# Mutations in a nanobody directed at a Fusobacterium protein

The target was a dinitrogenase iron-molybdenum cofactor biosynthesis domain-containing protein from Fusobacterium, or possibly one domain of it: MKKVVAFPTRDGVNIEKHFGHSDKFFICVIENGVVSAQGITEELEKAHGAAAKLLKEKDVNVVITGHIASTVFEAIKNNGAEIIFGAEGNIEDAIKAYIQGTIVCKGKEEYVHHYTDHSHGECCKAK

The starting binder was a 113-residue nanobody (VHH): QVQLQESGGGLVQAGGSLRLSCAASGNISGYASLGWYRQAPGKEREFVAAIFRRGLTSYADSVKGRFTISRDNAKNTVYLQMNSLKPEDTAVYYCASPLNGYWGQGTQVTVSS

The predicted pose of the binder on its target:
Amino acid sequence: MKKVVAFPTRDGVNIEKHFGHSDKFFICVIENGVVSAQGITEELEKAHGAAAKLLKEKDVNVVITGHIASTVFEAIKNNGAEIIFGAEGNIEDAIKAYIQGTIVCKGKEEYVHHYTDHSHGECCKAK
Amino acid sequence: QVQLQESGGGLVQAGGSLRLSCAASGNISGYASLGWYRQAPGKEREFVAAIFRRGLTSYADSVKGRFTISRDNAKNTVYLQMNSLKPEDTAVYYCASPLNGYWGQGTQVTVSS
């Protein structure tokens, strides 16, 4: 069984806590519990829908992420990909957990967020 | 761009050992892992082993227990220690990060019976 798994990232090492803060993906191919290929994508274009487009172009079946905007979540679901929420930390640890079947998908209500177009930065004002 | 250069191939008798090296240069901060792939005459290229920046390793079933992948970060070099070699291990071995499109030129390993 072949899975193409993507992790939103900036440093190629850690999963970004918020999908929208990432500028690239770590992608790996997992076949029968073995990572048979891996790589880091080019940086995302600063265009609406760029993330979902890149994921589709790379034939991604599974996205493992932390928090995510609802519009991006729906775009990825429309590609037909599975989404696992609430992951954090090191990508290599997440790959191991995914292969072992111990990775936990957290609740959609906590990790999928609705934002207005003009207020996304306002939702993050605690910074 | 990343450039990959393999070395360490050669002729060895069955049961013997070889150690392959892959020296990486260029913008190496952009890759998270390197792997070894091999292609025997008349066959498709197949995965052998990979190592990630934090030490996660992955091996094809056909080489588990015989091959060991390791890394020297100071030298930007990945190694493949191949023990208990068999004639079916005969192939050109490539160092690669295939989803990024980076491939070495390959090194020949020949295992005689």

The site lay mainly on the target's strands, spanning Phe26 to Val29 and Val34 to Ile40, with helical Glu92 nearby. The nanobody met it with all three complementarity-determining regions (CDRs) and framework residues Tyr37 and Phe47. Numbering is sequential along each chain and follows no antibody scheme.

Each mutant was compared with the baseline, the best design up to that point. All structures and binding effects were computed, and experiments would be needed to confirm them.

## Aspartate in place of Ser33, tryptophan in place of Phe52, methionine in place of Leu99

This triple mutation was predicted to diminish binding. In the baseline, Ser33 hydrogen-bonded to target Gln38, while Phe52 and Leu99 covered largely nonpolar patches around target Phe26 and Ile27, respectively. The mutant could not be placed reliably, and no single mutation could be blamed.

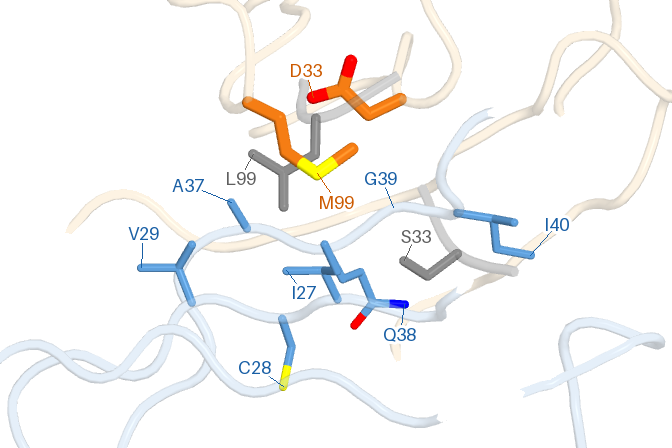
Methionine in place of Leu99 and aspartate in place of Ser33, with old side chains gray, new ones orange and target residues, including Ile27 and Gln38, blue. Each close-up shows one of several predicted models, with close polar atoms joined by dashes; the text goes by what most predictions agree on, which may be fewer bonds.

## Methionine in place of Leu34, threonine in place of Ser58, aspartate in place of Asn100

Predicted binding diminished with this combination. Ser58 and Asn100 had hydrogen-bonded to the target backbone at Val35 and Ile40, respectively, whereas Leu34 had no consistent contact. Without a dependable model of the mutant complex, the fate of those bonds was unknown.

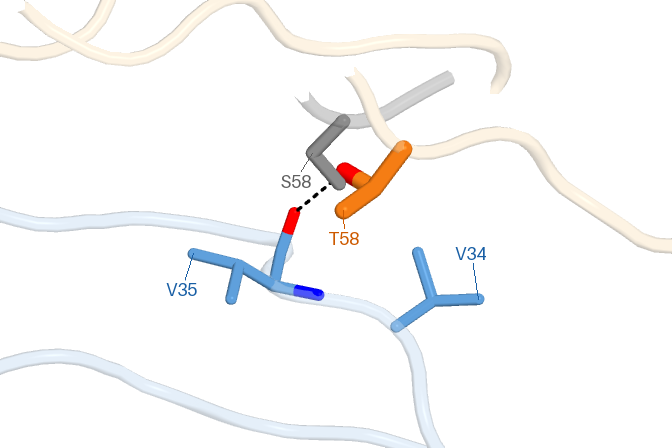
Threonine in place of Ser58, beside target Val34 and Val35.

## Glycine in place of Arg54

Glycine at this CDR2 position was predicted to diminish binding. Arg54 had hydrogen-bonded to target Asn90 and rested against Glu92, which also bonded to its backbone. The mutant's placement was uncertain, but lost side-chain contacts or a more flexible loop could explain the decline.

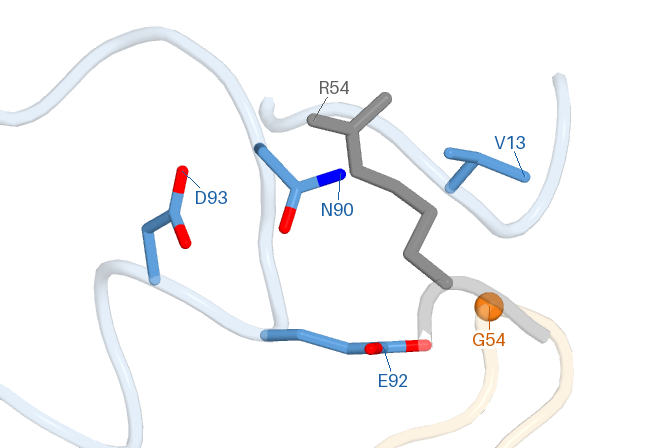
Glycine in place of Arg54, near target Asn90, Glu92 and Asp93.

## Leucine in place of Phe52

Leucine here was predicted to boost binding, and the mutant became the baseline. Phe52, in CDR2, had touched target Phe26, Val35, Gln38 and Glu92; leucine kept only the last two. Elsewhere, Arg54 gained a salt bridge to target Asp93 and Ser58 reached target Val34, although Leu56 stopped leaning on target Glu92. The smaller hydrophobic side chain may have let the loop settle more favorably.

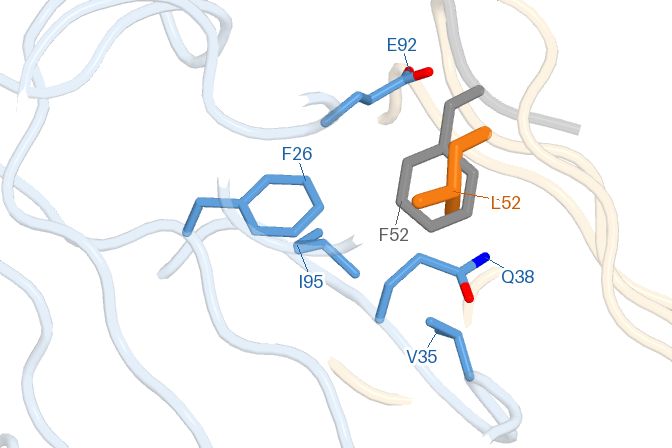
Leucine in place of Phe52, with target Phe26, Val35, Gln38 and Glu92.

## Lysine in place of Leu52

Lysine at the same position diminished predicted binding. Leucine had lain against target Gln38 and Glu92, and no trustworthy arrangement emerged for the mutant. Despite the nearby glutamate, the cost of partly burying a charge probably outweighed any attraction.

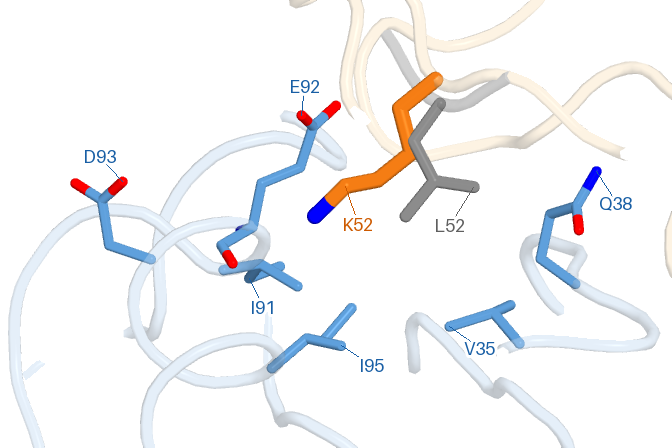
Lysine in place of Leu52, overlaid on the baseline pose near target Val35, Gln38 and Glu92.

## Histidine in place of Arg53

This CDR2 mutation left predicted binding essentially unchanged and was not retained. Arg53 had touched target Val13 and hydrogen-bonded with Glu92 and the Asp11 backbone; histidine only grazed target Gln38. The nanobody shifted, losing contacts from Leu52 and Arg54. New hydrogen bonds from Ser33 to the target's Gln38 backbone, and contact between Tyr31 and target Ile40, may have compensated.

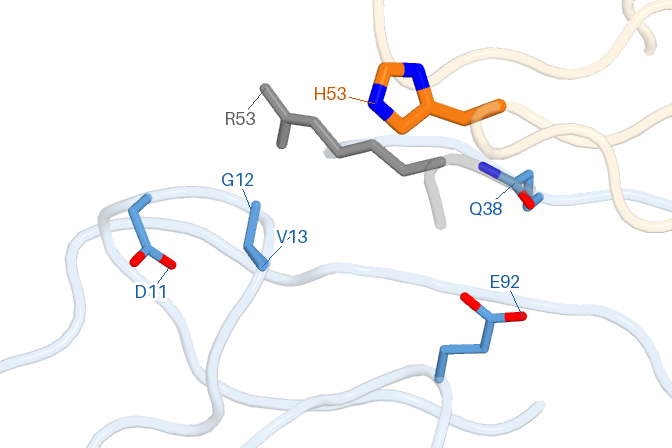
Histidine in place of Arg53, with target Asp11, Val13, Gln38 and Glu92.

## Glycine in place of Leu99

Glycine at this CDR3 position was predicted to diminish binding sharply. Leu99 had nestled among target Ile27, Ala37, Gln38 and Gly39. The mutant had no well-defined placement, plausibly because removing the side chain uncovered that patch and loosened the loop.

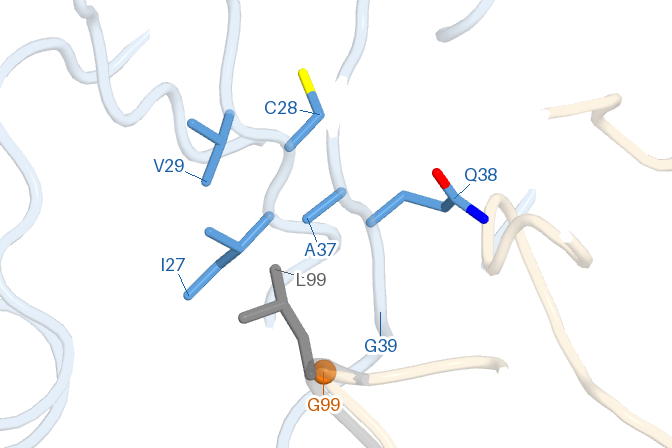
Glycine in place of Leu99, overlaid on the baseline pose near target Ile27, Ala37 and Gln38.

## Tryptophan in place of Ser97

Predicted binding was greatly diminished by this CDR3 mutation. Ser97 had only brushed target Gln38, so there was little direct contact to lose. The bulky indole may simply have lacked room, though the mutant complex was too uncertain to show this.

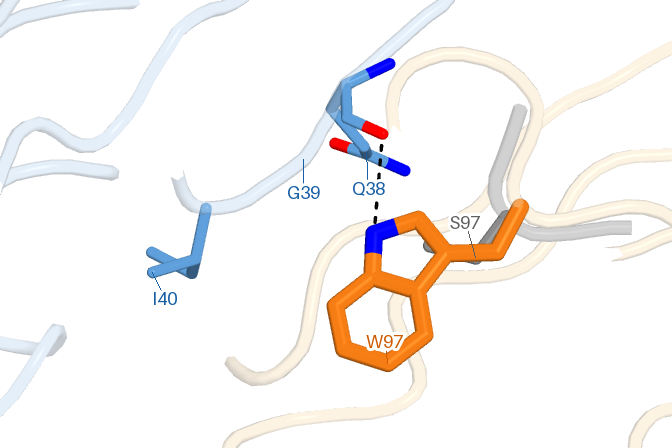
Tryptophan in place of Ser97, beside target Gln38, Gly39 and Ile40.

## Leucine in place of Tyr31

This CDR1 mutation was predicted to boost binding greatly and was carried forward. Neither residue touched the target consistently, but the nanobody shifted. Ser33 gained hydrogen bonds to the target's Gln38 backbone, giving up packing against that residue, and Leu52 exchanged target Glu92 for Ala37. Tyr37 lost its bond to target Ser36. The benefit seemed indirect, perhaps arising from better backbone pairing.

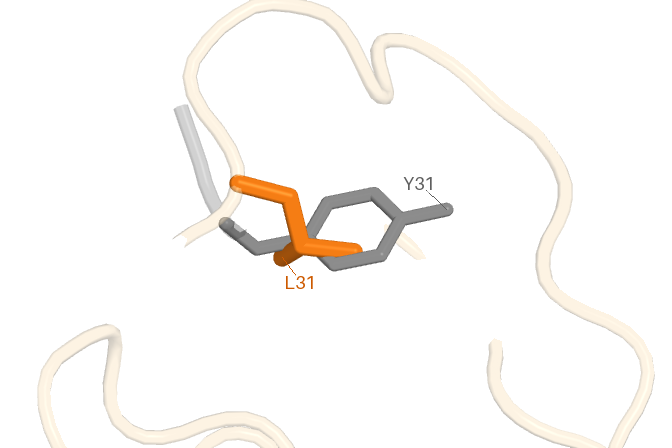
Leucine in place of Tyr31, with the old binder overlaid on the new pose and no target residue close enough to draw.

## Isoleucine in place of Arg53

Isoleucine here was predicted to diminish binding substantially. Arg53 now lay against target Phe26, Gln38 and Ile40, but in the mutant the nanobody moved, leaving isoleucine by target Val13 and Glu92. The backbone pairing of Ser33 with target Gln38 disappeared and older contacts returned, suggesting a slide toward the earlier arrangement.

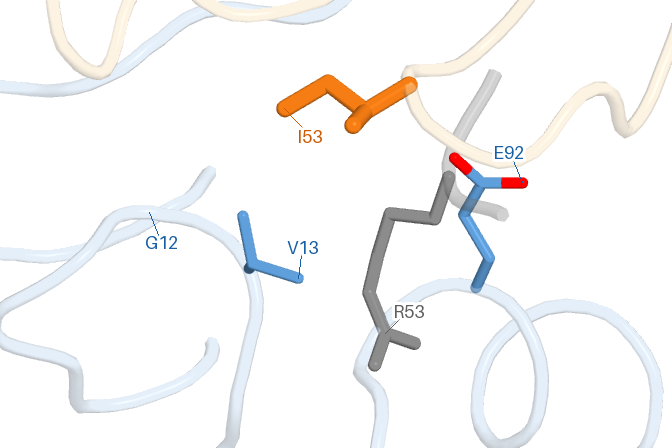
Isoleucine in place of Arg53, with the old binder overlaid on the new pose near target Gly12, Val13 and Glu92.

## Isoleucine in place of Arg53, serine in place of Leu56, aspartate in place of Asn100

Together, these mutations gave a large predicted boost in binding, and all entered the baseline. This time Ile53 kept arginine's contacts with target Phe26, Gln38 and Ile40. Leu31 gained packing and a backbone hydrogen bond with target Ile40, and Arg54 bonded to the target's Gly12 backbone.

Because isoleucine alone had been unfavorable, Ser56, Asp100 or both apparently changed its effect. Neither position had a steady target contact in the baseline or the mutant, so the contacts did not reveal how.

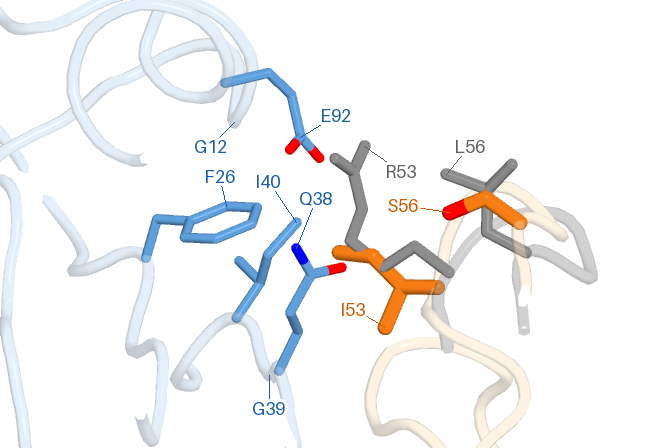
Isoleucine in place of Arg53 and serine in place of Leu56, with target Phe26, Gln38, Ile40 and Glu92.

## Arginine in place of Ser33

Arginine at this CDR1 position severely diminished predicted binding. Ser33 had sat against target Gln38, bonding to its backbone through both main chain and hydroxyl. No reliable complex was obtained, and a long, charged side chain probably could not fit so close to the strand.

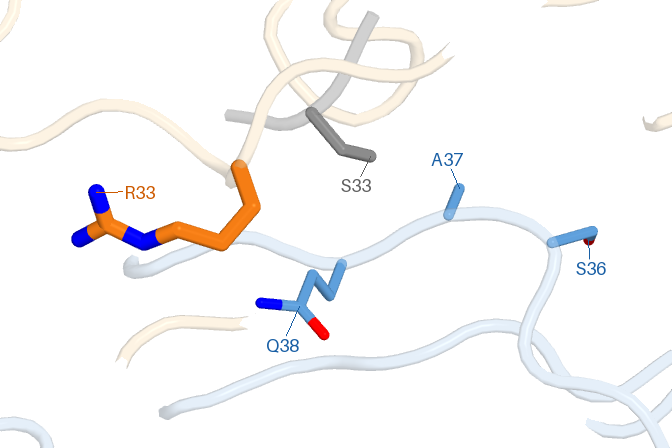
Arginine in place of Ser33, beside target Ser36, Ala37 and Gln38.

## Isoleucine in place of Leu31

Predicted binding held steady with isoleucine, so leucine stayed. Both residues touched target Ile40 and paired with its backbone. That hydrogen bond needs no particular side chain, and the two isomers appeared to offer equivalent nonpolar surface.

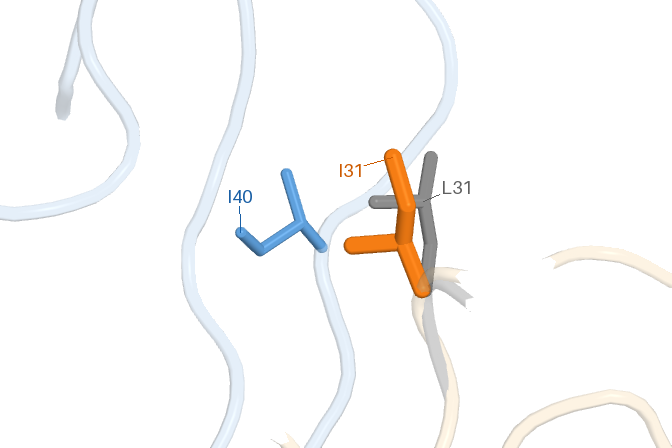
Isoleucine in place of Leu31, next to target Ile40.

## Valine in place of Leu99

Valine made little difference to predicted binding and was not adopted. It preserved contacts with target Ile27, Ala37 and Gln38 and a backbone hydrogen bond to target Lys58, while trading target Val29 for Gly39. The nanobody's Pro98 also reached target Ala37. Unlike glycine, valine seemed large enough to cover the patch.

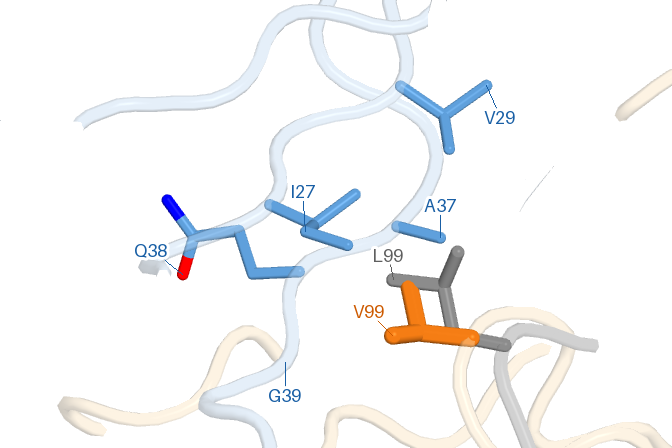
Valine in place of Leu99, with target Ile27, Val29, Ala37 and Gly39.

## Threonine in place of Ser58

No appreciable change in binding was predicted, and the baseline kept serine. Threonine, which also carries a hydroxyl, maintained the hydrogen bond to the target's Val35 backbone and added packing against that residue. Loss of the salt bridge between Arg54 and target Glu92 may have offset the gain.

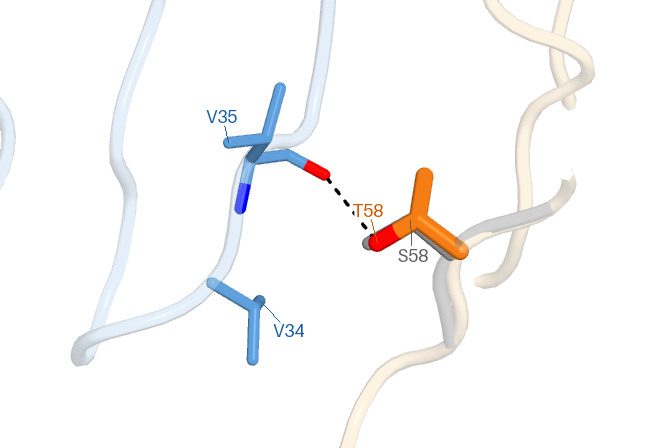
Threonine in place of Ser58, alongside target Val34 and Val35.

## Aspartate in place of Ser33, valine in place of Ile53, glycine in place of Ser58

This set was predicted to diminish binding markedly. It put a charge beside the target's Gln38 backbone, shortened the side chain covering target Phe26 and Ile40, and removed the hydroxyl bonded to target Val35. Any of these could have contributed, and the mutant's position remained unresolved.

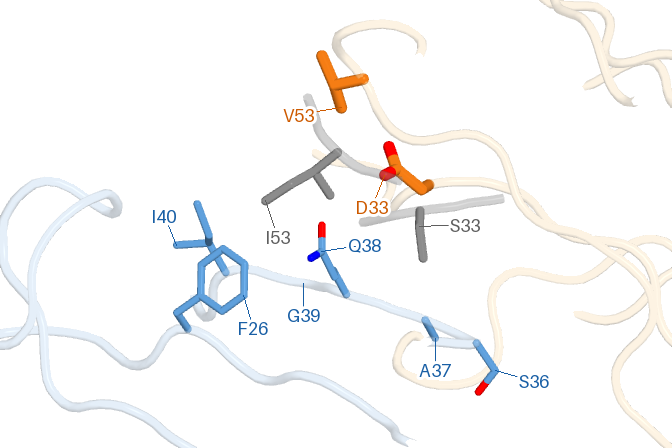
Valine in place of Ile53 and aspartate in place of Ser33, overlaid on the baseline pose near target Phe26, Gln38 and Ile40.

## Serine in place of Leu52

With serine here, predicted binding diminished steeply. Leu52 had covered target Val35, Ala37 and Gln38, and the mutant found no convincing fit. As with lysine, the result suggested that a polar side chain was poorly suited to this largely nonpolar surface.

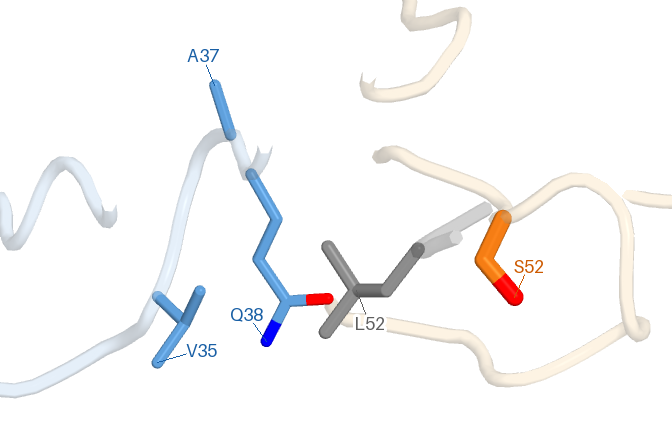
Serine in place of Leu52, overlaid on the baseline pose near target Val35, Ala37 and Gln38.

## Serine in place of Leu52, phenylalanine in place of Tyr59, aspartate in place of Leu99

These mutations were predicted to diminish binding greatly, and the complex could not be modelled with confidence. Ser52 had already been damaging alone. Aspartate probably added a penalty by bringing charge toward target Ile27 and Val29, while Tyr59 had only skimmed target Val34. Neither additional mutation was tested separately.

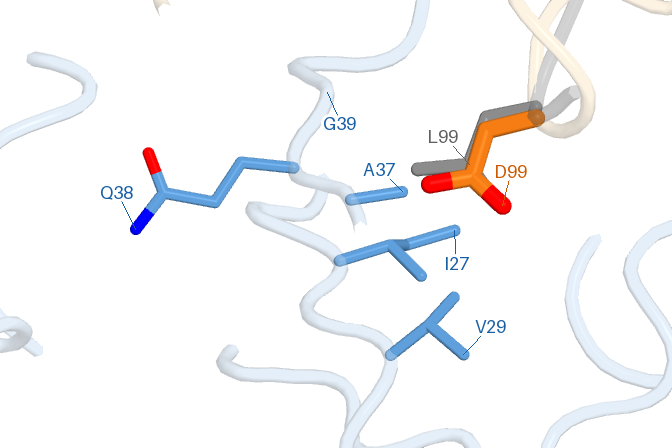
Aspartate in place of Leu99, overlaid on the baseline pose near target Ile27, Val29 and Ala37.

## Leucine in place of Ile53, threonine in place of Ser58, isoleucine in place of Leu99

Predicted binding was about the same, and the baseline stood. All three positions kept their contacts, Leu53 and Ile99 each added target Gly39, and Pro98 reached target Ala37. Arg54, however, lost its bonds to target Gly12 and Glu92, possibly cancelling the extra packing.

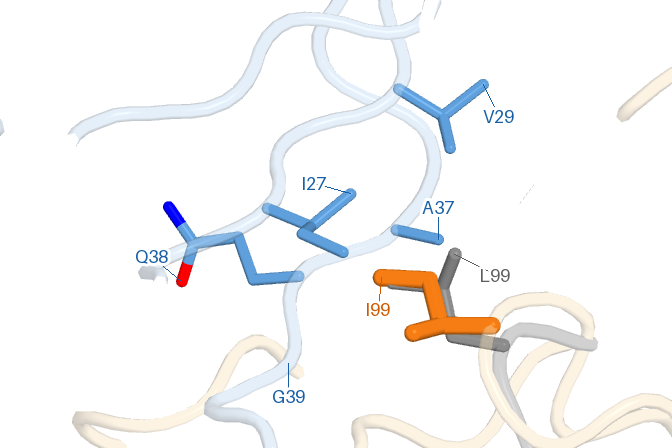
Isoleucine in place of Leu99, with target Ile27, Val29, Ala37 and Gly39.

## The final design

The best design overall had this sequence: QVQLQESGGGLVQAGGSLRLSCAASGNISGLASLGWYRQAPGKEREFVAAILIRGSTSYADSVKGRFTISRDNAKNTVYLQMNSLKPEDTAVYYCASPLDGYWGQGTQVTVSS

It carried leucine in place of both Tyr31 and Phe52, isoleucine in place of Arg53, serine in place of Leu56 and aspartate in place of Asn100. Together these were predicted to boost binding greatly over the starting nanobody, and the interface was modelled with confidence.

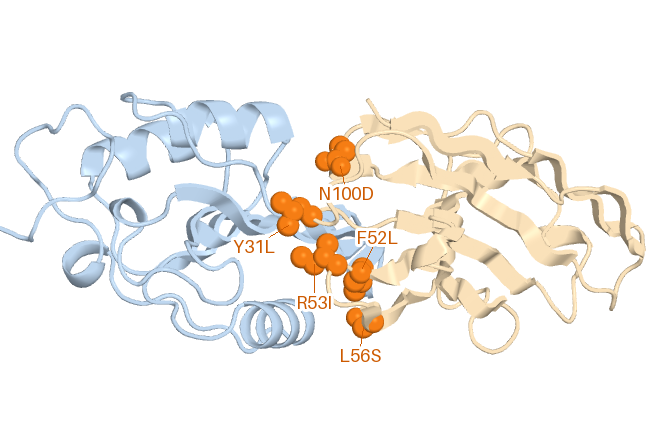
The final complex, with the target pale blue, the binder pale orange and side chains that differ from the start as orange spheres.

## What this target wants from a binder

The predictions favored a binder that hydrogen-bonded along the backbone of the target's Val34 to Ile40 strand: Leu31 to target Ile40, Ser33 to target Gln38 and Ser58 to target Val35. Leucine or isoleucine suited position 31, the small serine suited 33, and serine or threonine suited 58.

Around these bonds, the models preferred medium-sized aliphatic side chains. Leucine did best at 52, over target Val35 and Ala37. Isoleucine or leucine served at 53, over target Phe26 and Ile40, in designs that also carried Ser56 and Asp100. Leucine, valine or isoleucine served at 99, over target Ile27 and Ala37. Framework Phe47 against target Val34 and Ser36, and the salt bridge from Arg54 to target Glu92, completed the interface.

The predictions disfavored polar or charged residues at binder position 52, glycine at 54 or 99, arginine at 33 and tryptophan at 97. Aspartate at 33 or 99 appeared only in unfavorable combinations. They also favored judging mutations in context, since the largest predicted gains involved positions with no steady target contact at the time.